# Mutations in a minibinder designed against a Deinococcus 2'-5' RNA ligase

The target is a 2'-5' RNA ligase from Deinococcus, or possibly one domain of it. The site consists mainly of strands and loops, mixing aromatic and aliphatic side chains with histidines and charged residues. All structures and binding outcomes described here are computational predictions, not measurements.

Target sequence: MTLYSVVAWPTAELGAWLRELQRRLGVSSYGDPHLNLRVPFDYAGDPKTLICEVRKILESQPPFQVEFLRWRHFPHVFFMEYTLSPALEEVHRRLIKVPGAPAGRYDGEHFIPHLSLAIGVCDWAEDALWRELEHLRPPQVRFEVRAASLTREGGGELQEIHTFPLGTRLPLEAQP

Starting binder: SFLTEEEQKEAIRIEFQARGIPLTPEDVEEYFEIIIEASGQDPDSFTGEEFKAAIRELIYQLLG

The predicted pose of the binder on its target:
Amino acid sequence: MTLYSVVAWPTAELGAWLRELQRRLGVSSYGDPHLNLRVPFDYAGDPKTLICEVRKILESQPPFQVEFLRWRHFPHVFFMEYTLSPALEEVHRRLIKVPGAPAGRYDGEHFIPHLSLAIGVCDWAEDALWRELEHLRPPQVRFEVRAASLTREGGGELQEIHTFPLGTRLPLEAQP
Amino acid sequence: SFLTEEEQKEAIRIEFQARGIPLTPEDVEEYFEIIIEASGQDPDSFTGEEFKAAIRELIYQLLG
Repeated sequence: MTLYSVVAWPTAELGAWLRELQRRLGVSSYGDPHLNLRVPFDYAGDPKTLICEVRKILESQPPFQVEFLRWRHFPHVFFMEYTLSPALEEVHRRLIKVPGAPAGRYDGEHFIPHLSLAIGVCDWAEDALWRELEHLRPPQVRFEVRAASLTREGGGELQEIHTFPLGTRLPLEAQP
Repeated sequence: SFLTEEEQKEAIRIEFQARGIPLTPEDVEEYFEIIIEASGQDPDSFTGEEFKAAIRELIYQLLG
């Protein structure tokens, strides 16, 4: 089984801010900073078929804004939660219906849009880290998603398989 | 087959440990409650395979 995800990348400014924050705090997350539009899922089919299905969804999706909501803390895990806006919810809903990649129990109504800051934080550091983060505001509260990527996980890295510009295809009924 | 609650909690600990995250018993309790609440399902109603899948999917949500 191969784990794929569909991600939006932060702006260069936000991504650099997150990496510097990680460096300053001595924490790390999985891969480069990213916002999952669909969290990791198993897919056993042909990657080319998956690319085609994801393209249909992403290229017909108009670019949309995402907005920082709050920092979240789970045991050993810290992330920036984003608002599940109507546009984000809709693209997520379509992505979880891709054939051969059925939705998991935390998709749909339990989906938490987020950018990870820290995974595997030591017990002794958690309280101090939370105090540092809970009122911290990012340099950009909002950013526009103009492209998204299908990624594959392996060895602590996200391998970018294909990147799709958003809004480059009109709905199929509008094409000749 | 089914897992006892103790076995369910041990499965949580094992799955996080496999990802390099050693959970304390208190952490395991917190993740157990998260799984139960998000699933809307009594612990008794999970098969062992269903519960293990719920753990993996939580990890995908939080750690991916």

The 64-residue binder meets the target chiefly through its second and third helices. Each mutant is built from and compared with the working design, the best so far. Mutations always refer to the binder.

## p.Asp27Glu and p.Tyr60Phe

Asp27, in helix 2, lies against target Pro75 and hydrogen-bonds to His76, near the like-charged Asp123. Tyr60, in helix 3, contacts target Leu3 and Pro40. The pair is computed to be unfavorable and is dropped. Both replacements keep these contacts, and Glu27 also approaches target Glu126, but the contacts offer no clear explanation.

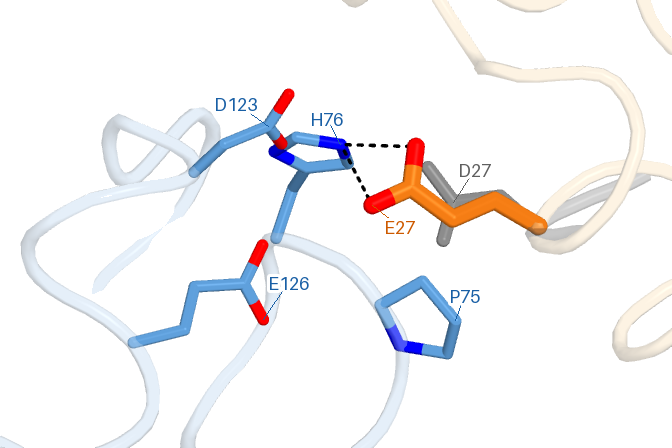
The p.Asp27Glu mutation near target Pro75, His76, Asp123 and Glu126, with the old side chain gray, the new one orange and target residues blue. The close-ups each come from a single predicted structure, whose polar contacts are dashed; the description keeps to bonds found in a majority of the models.

## p.Ile34Tyr and p.Leu63Phe

Ile34, in helix 2, rests on target Phe74, while Leu63, in helix 3, meets target Val77 and Ile119. The modelled interaction gets stronger, and both mutations enter the working design. Tyr34 spans target Phe74 and Tyr106, and Phe63 retains the leucine's partners. Larger aromatic side chains probably cover these hydrophobic surfaces more fully, although neither mutation can be credited separately.

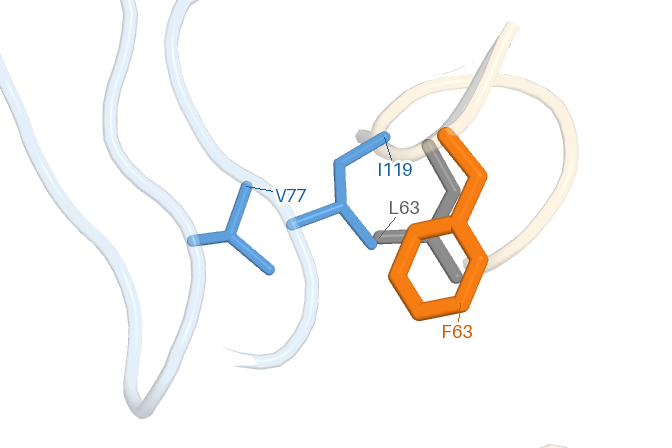
The p.Leu63Phe mutation beside target Val77 and Ile119.

## p.Asp27Glu and p.Leu62Gly

Asp27 contacts target Pro75 and His76, and Leu62, in helix 3, leans on target Phe74. The calculation strongly disfavors this mutant, which is discarded. Glu27 preserves its partners, whereas Gly62 makes only a backbone hydrogen bond to target His114. Glycine removes hydrophobic surface and tends to destabilize helices, making it the likelier cause.

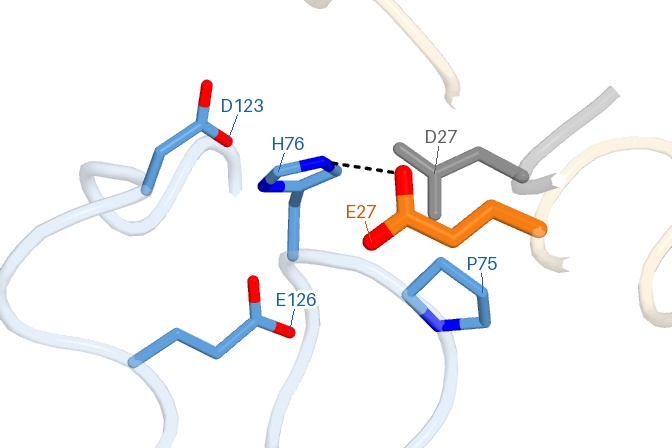
The p.Asp27Glu mutation with target Pro75, His76, Asp123 and Glu126.

## p.Thr24Ile and p.Leu62Met

Thr24, in the loop before helix 2, grazes target Asp123, and Leu62 contacts target Phe74. The predicted effect is negative, so neither mutation is kept. Ile24 has no persistent target contact, and Met62 still reaches Phe74. Methionine may fit less snugly, or threonine may help cap the helix; the contacts do not decide between these.

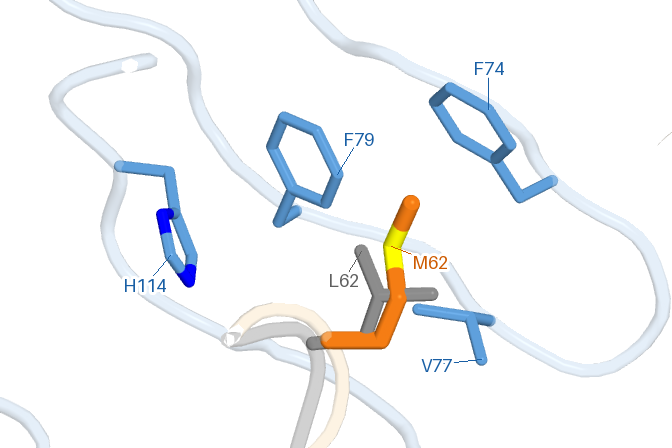
The p.Leu62Met mutation among target Phe74, Val77, Phe79 and His114.

## p.Tyr34Ala and p.Ile35Arg

In helix 2, Tyr34 bridges target Phe74 and Tyr106, and Ile35 just brushes Tyr106. These mutations are expected to reduce affinity sharply and are rejected. The mutant cannot be placed reliably on the target. Losing the aromatic bridge could account for this, as could introducing a positive charge near target Arg105.

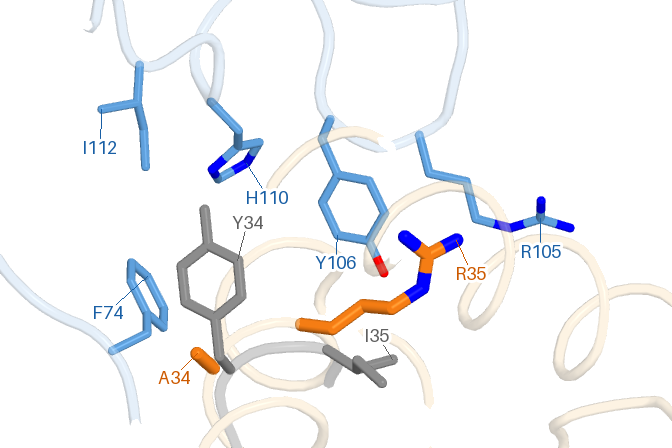
The p.Tyr34Ala and p.Ile35Arg mutant laid onto the earlier design's pose, with target Phe74, Arg105 and Tyr106.

## p.Gly64Ile

The C-terminal Gly64 forms backbone hydrogen bonds to target His34 and Asn36. Its replacement is computed to be favorable and joins the working design. Ile64 gives up the Asn36 bond, keeps the His34 bond and nestles against target Leu3, Tyr30 and Pro40. The new side chain appears to fill a hydrophobic space that glycine leaves empty.

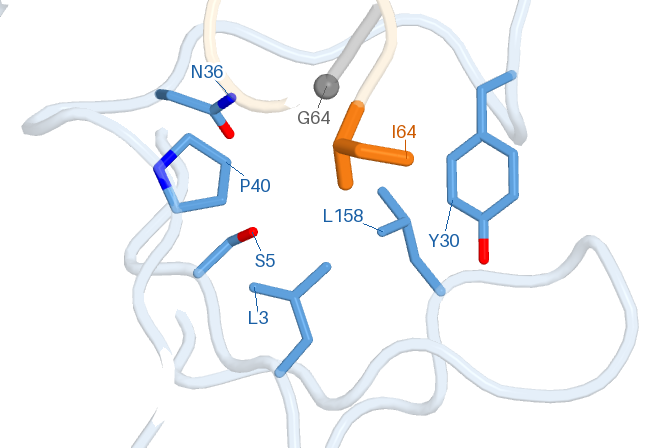
The p.Gly64Ile mutation with target Leu3, Tyr30, Asn36 and Pro40.

## p.Tyr31Asp and p.Glu50Leu

Tyr31, in helix 2, lies on target Phe74 and Pro75 and hydrogen-bonds to the Pro75 backbone. Glu50, in helix 3, has marginal contact with target Arg105. The predicted effect is strongly negative, and the working design stands. No dependable binding arrangement emerges. A short, charged aspartate plausibly suits this nonpolar patch poorly, though the loss of Glu50 may contribute.

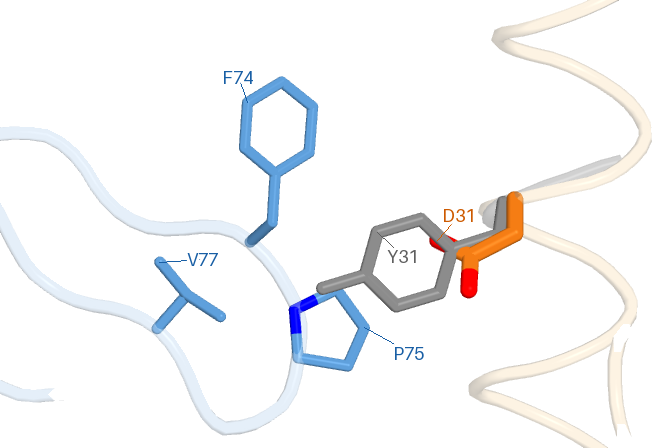
The p.Tyr31Asp mutation laid onto the earlier design's pose, with target Phe74, Pro75 and Val77.

## p.Leu23Asn

Leu23, in the loop before helix 2, only skims target His76. Asparagine here is heavily disfavored by the calculation and is not retained. Asn23 makes no lasting target contact, binder Ile21 leaves target His76 and Gly120, and binder Tyr31 leaves target Phe74. Leucine therefore seems to act indirectly, holding neighboring interface residues in position.

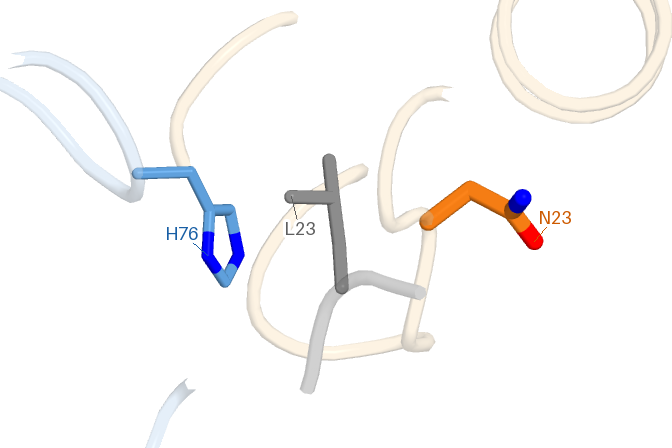
The p.Leu23Asn mutation near target His76.

## p.Glu57Arg

Glu57, in helix 3, hydrogen-bonds to the backbone of target Arg105 and rests against Tyr106. The modelled interaction gets much weaker, so glutamate stays. Arg57 still touches Tyr106 but trades the Arg105 bond for a salt bridge with target Asp42 and a hydrogen bond to the Pro40 backbone. These evidently fail to compensate, perhaps because the loop carrying Arg105 prefers an acidic partner.

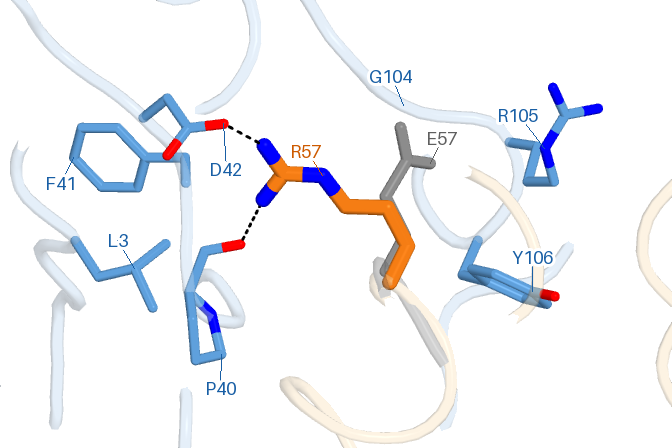
The p.Glu57Arg mutation with target Pro40, Asp42, Arg105 and Tyr106.

## p.Lys52Arg and p.Gln61Ala

In helix 3, Lys52 has no regular target partner. Gln61 contacts target Val39 and Ile112, hydrogen-bonds to the Ile112 backbone, and uses its own backbone to bond with His114. The calculation is essentially indifferent, and neither mutation is adopted. Arg52 remains unengaged, while Ala61 keeps Val39 and His114 but loses Ile112, suggesting that the glutamine side chain adds little overall.

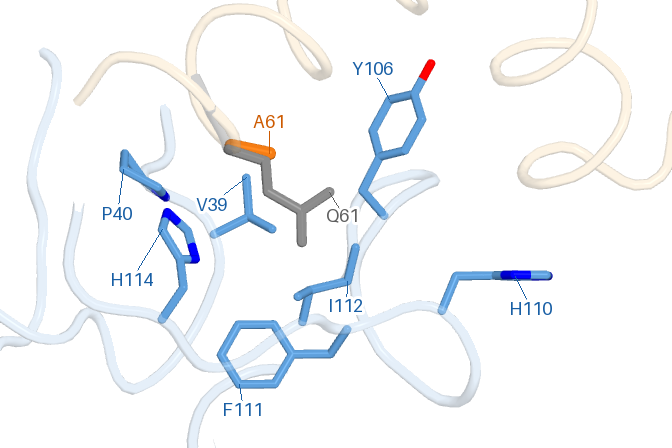
The p.Gln61Ala mutation with target Val39, Ile112 and His114.

## p.Tyr31Leu and p.Gln41Asp

Tyr31 engages target Phe74 and Pro75, and Gln41, in the loop after helix 2, hydrogen-bonds to target Arg105. A large reduction in affinity is expected, and the pair is set aside. Leu31 touches only Pro75, without a hydrogen bond, and Asp41 does not engage Arg105 despite its opposite charge. Hydrophobicity alone may be insufficient at position 31, although either loss could be responsible.

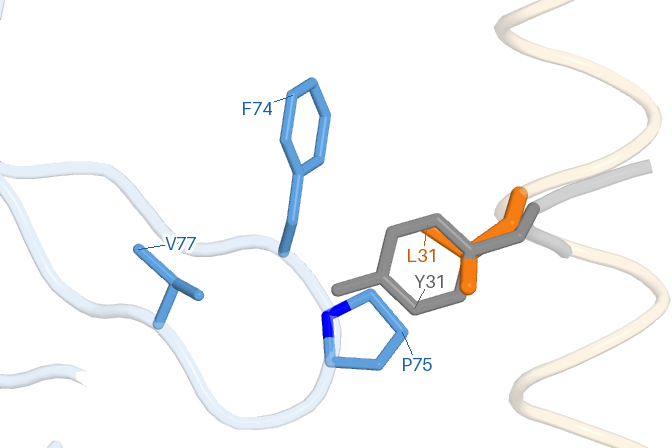
The p.Tyr31Leu mutation beside target Phe74, Pro75 and Val77.

## p.Asp27Glu

Asp27, which contacts target Pro75 and His76, is now mutated alone. The predicted effect is neutral, and aspartate remains. Glu27 keeps the hydrogen bond and adds packing on His76, possibly offset by its proximity to target Glu126. This tolerance points further toward p.Leu62Gly as the source of the earlier large predicted loss.

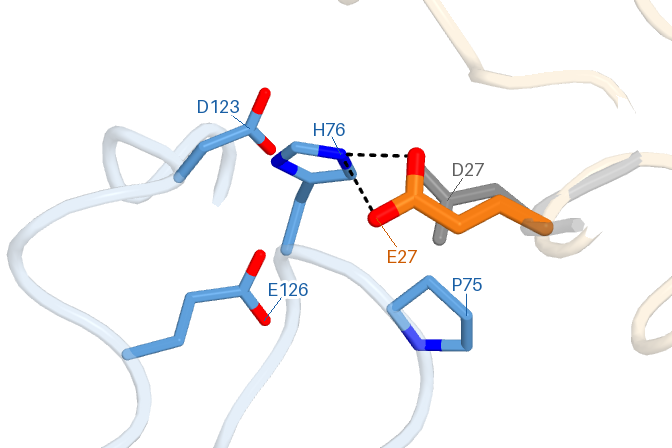
The p.Asp27Glu mutation alongside target Pro75, His76, Asp123 and Glu126.

## p.Tyr60Asn

In the current working design, Tyr60 contacts target Leu3, Pro40 and Asp42, hydrogen-bonding to the last. The modelled interaction is about as strong with asparagine, which is not carried forward. Asn60 touches only Leu3, so the ring and its hydrogen bond appear dispensable here.

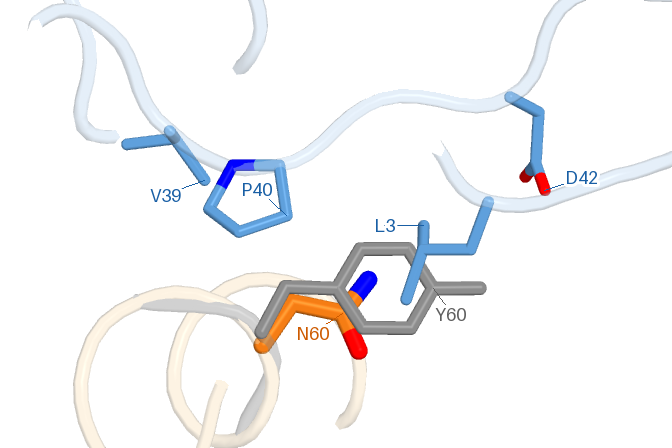
The p.Tyr60Asn mutation with target Leu3, Pro40 and Asp42.

## p.Tyr60Phe

This mutation removes the hydroxyl of Tyr60, the partner of target Asp42. Expected affinity hardly moves, and tyrosine stays. Phe60 holds target Leu3 and Pro40 but releases Asp42, again suggesting that this bond matters little. Both mutations of the first mutant are thus individually neutral in this later background, leaving their joint predicted penalty unexplained.

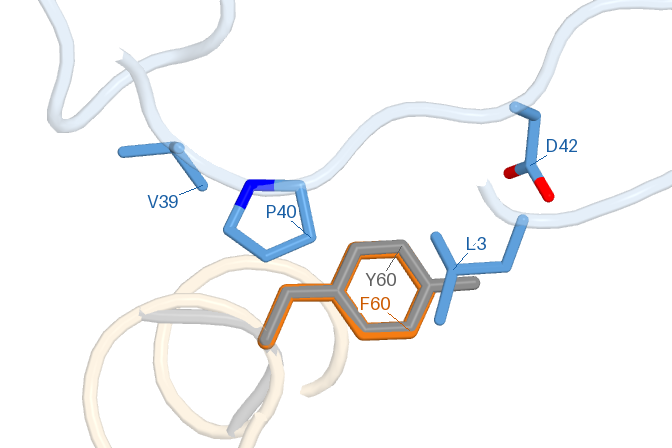
The p.Tyr60Phe mutation with target Leu3, Pro40 and Asp42.

## p.Ile14Gln and p.Gln61Ala

Ile14, in helix 1, makes no consistent target contact, whereas Gln61 engages target Val39, Ile112 and His114. The pair is computed to be neither favorable nor unfavorable and is not kept. Gln14 stays clear of the target, and Ala61 sits against target Val39 and Tyr106 without hydrogen bonds. Modest nonpolar packing apparently suffices at position 61.

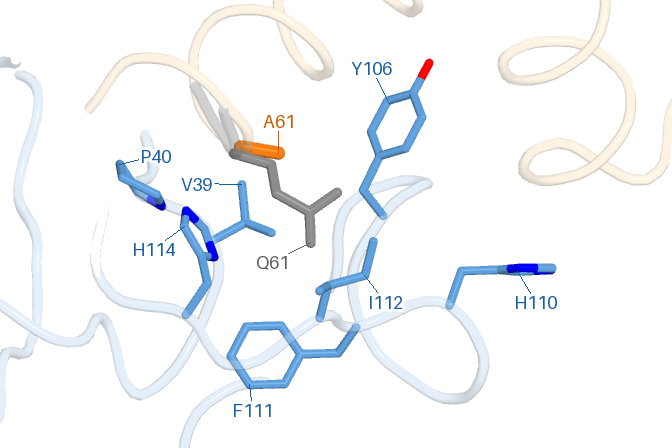
The p.Gln61Ala mutation among target Val39, Tyr106, Ile112 and His114.

## p.Ala38Pro and p.Leu62Ile

Ala38, in helix 2, fits against target Tyr106 and His110, and Leu62 meets target Phe74. This combination is disfavored by the calculation and is discarded. Pro38 loses both partners, and Ile62 exchanges Phe74 for a backbone hydrogen bond to target Ser116. Proline may distort the helix, and isoleucine's branching may hinder packing, but their effects are not separated.

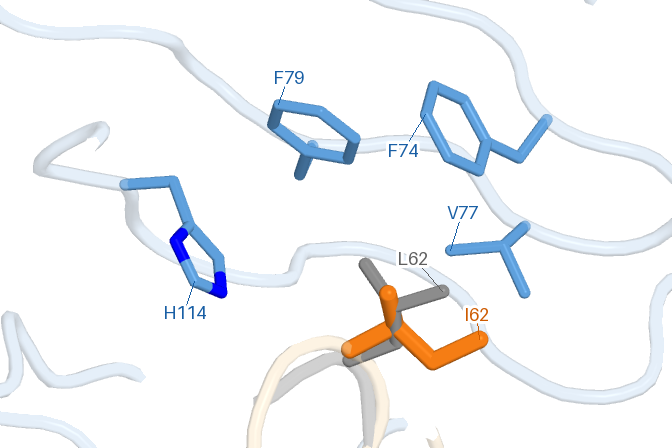
The p.Leu62Ile mutation among target Phe74, Val77, Phe79 and His114.

## The final design and what the target favors

The best design carries p.Ile34Tyr, p.Leu63Phe and p.Gly64Ile. It is computed to be far more favorable than the starting binder, with a confidently predicted interface.

Final binder: SFLTEEEQKEAIRIEFQARGIPLTPEDVEEYFEYIIEASGQDPDSFTGEEFKAAIRELIYQLFI

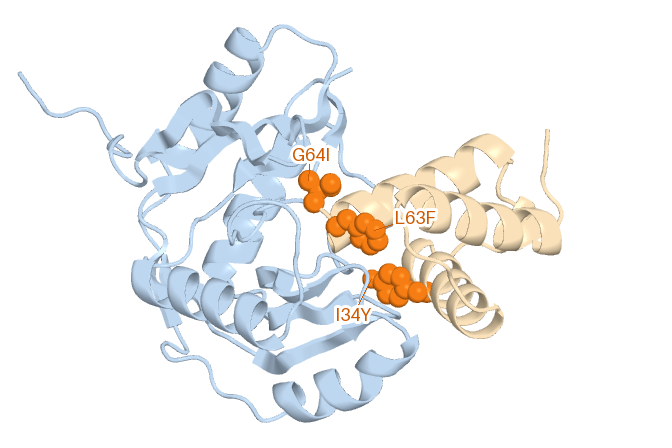
The final complex, with the target pale blue, the binder pale orange and side chains that differ from the start as orange spheres.

The predictions favor aromatic binder residues around target Phe74, Pro75 and Tyr106, supplied by Tyr31 and Tyr34. They also favor a hydrophobic C-terminus: Leu62 on target Phe74, Phe63 on target Val77 and Ile119, and Ile64 against target Leu3, Tyr30 and Pro40. Evidence for positions 31, 34, 62 and 63 comes only from paired mutations, whereas single mutations support Ile64, Glu57 beside target Arg105, and Leu23 as a probable loop anchor.

Binder position 27 accepts either acidic residue, and positions 60 and 61 tolerate smaller side chains despite their contacts. The calculations argue against asparagine at 23 and arginine at 57 and, less directly, against shrinking Tyr31 or Tyr34, replacing Leu62, or putting proline at 38.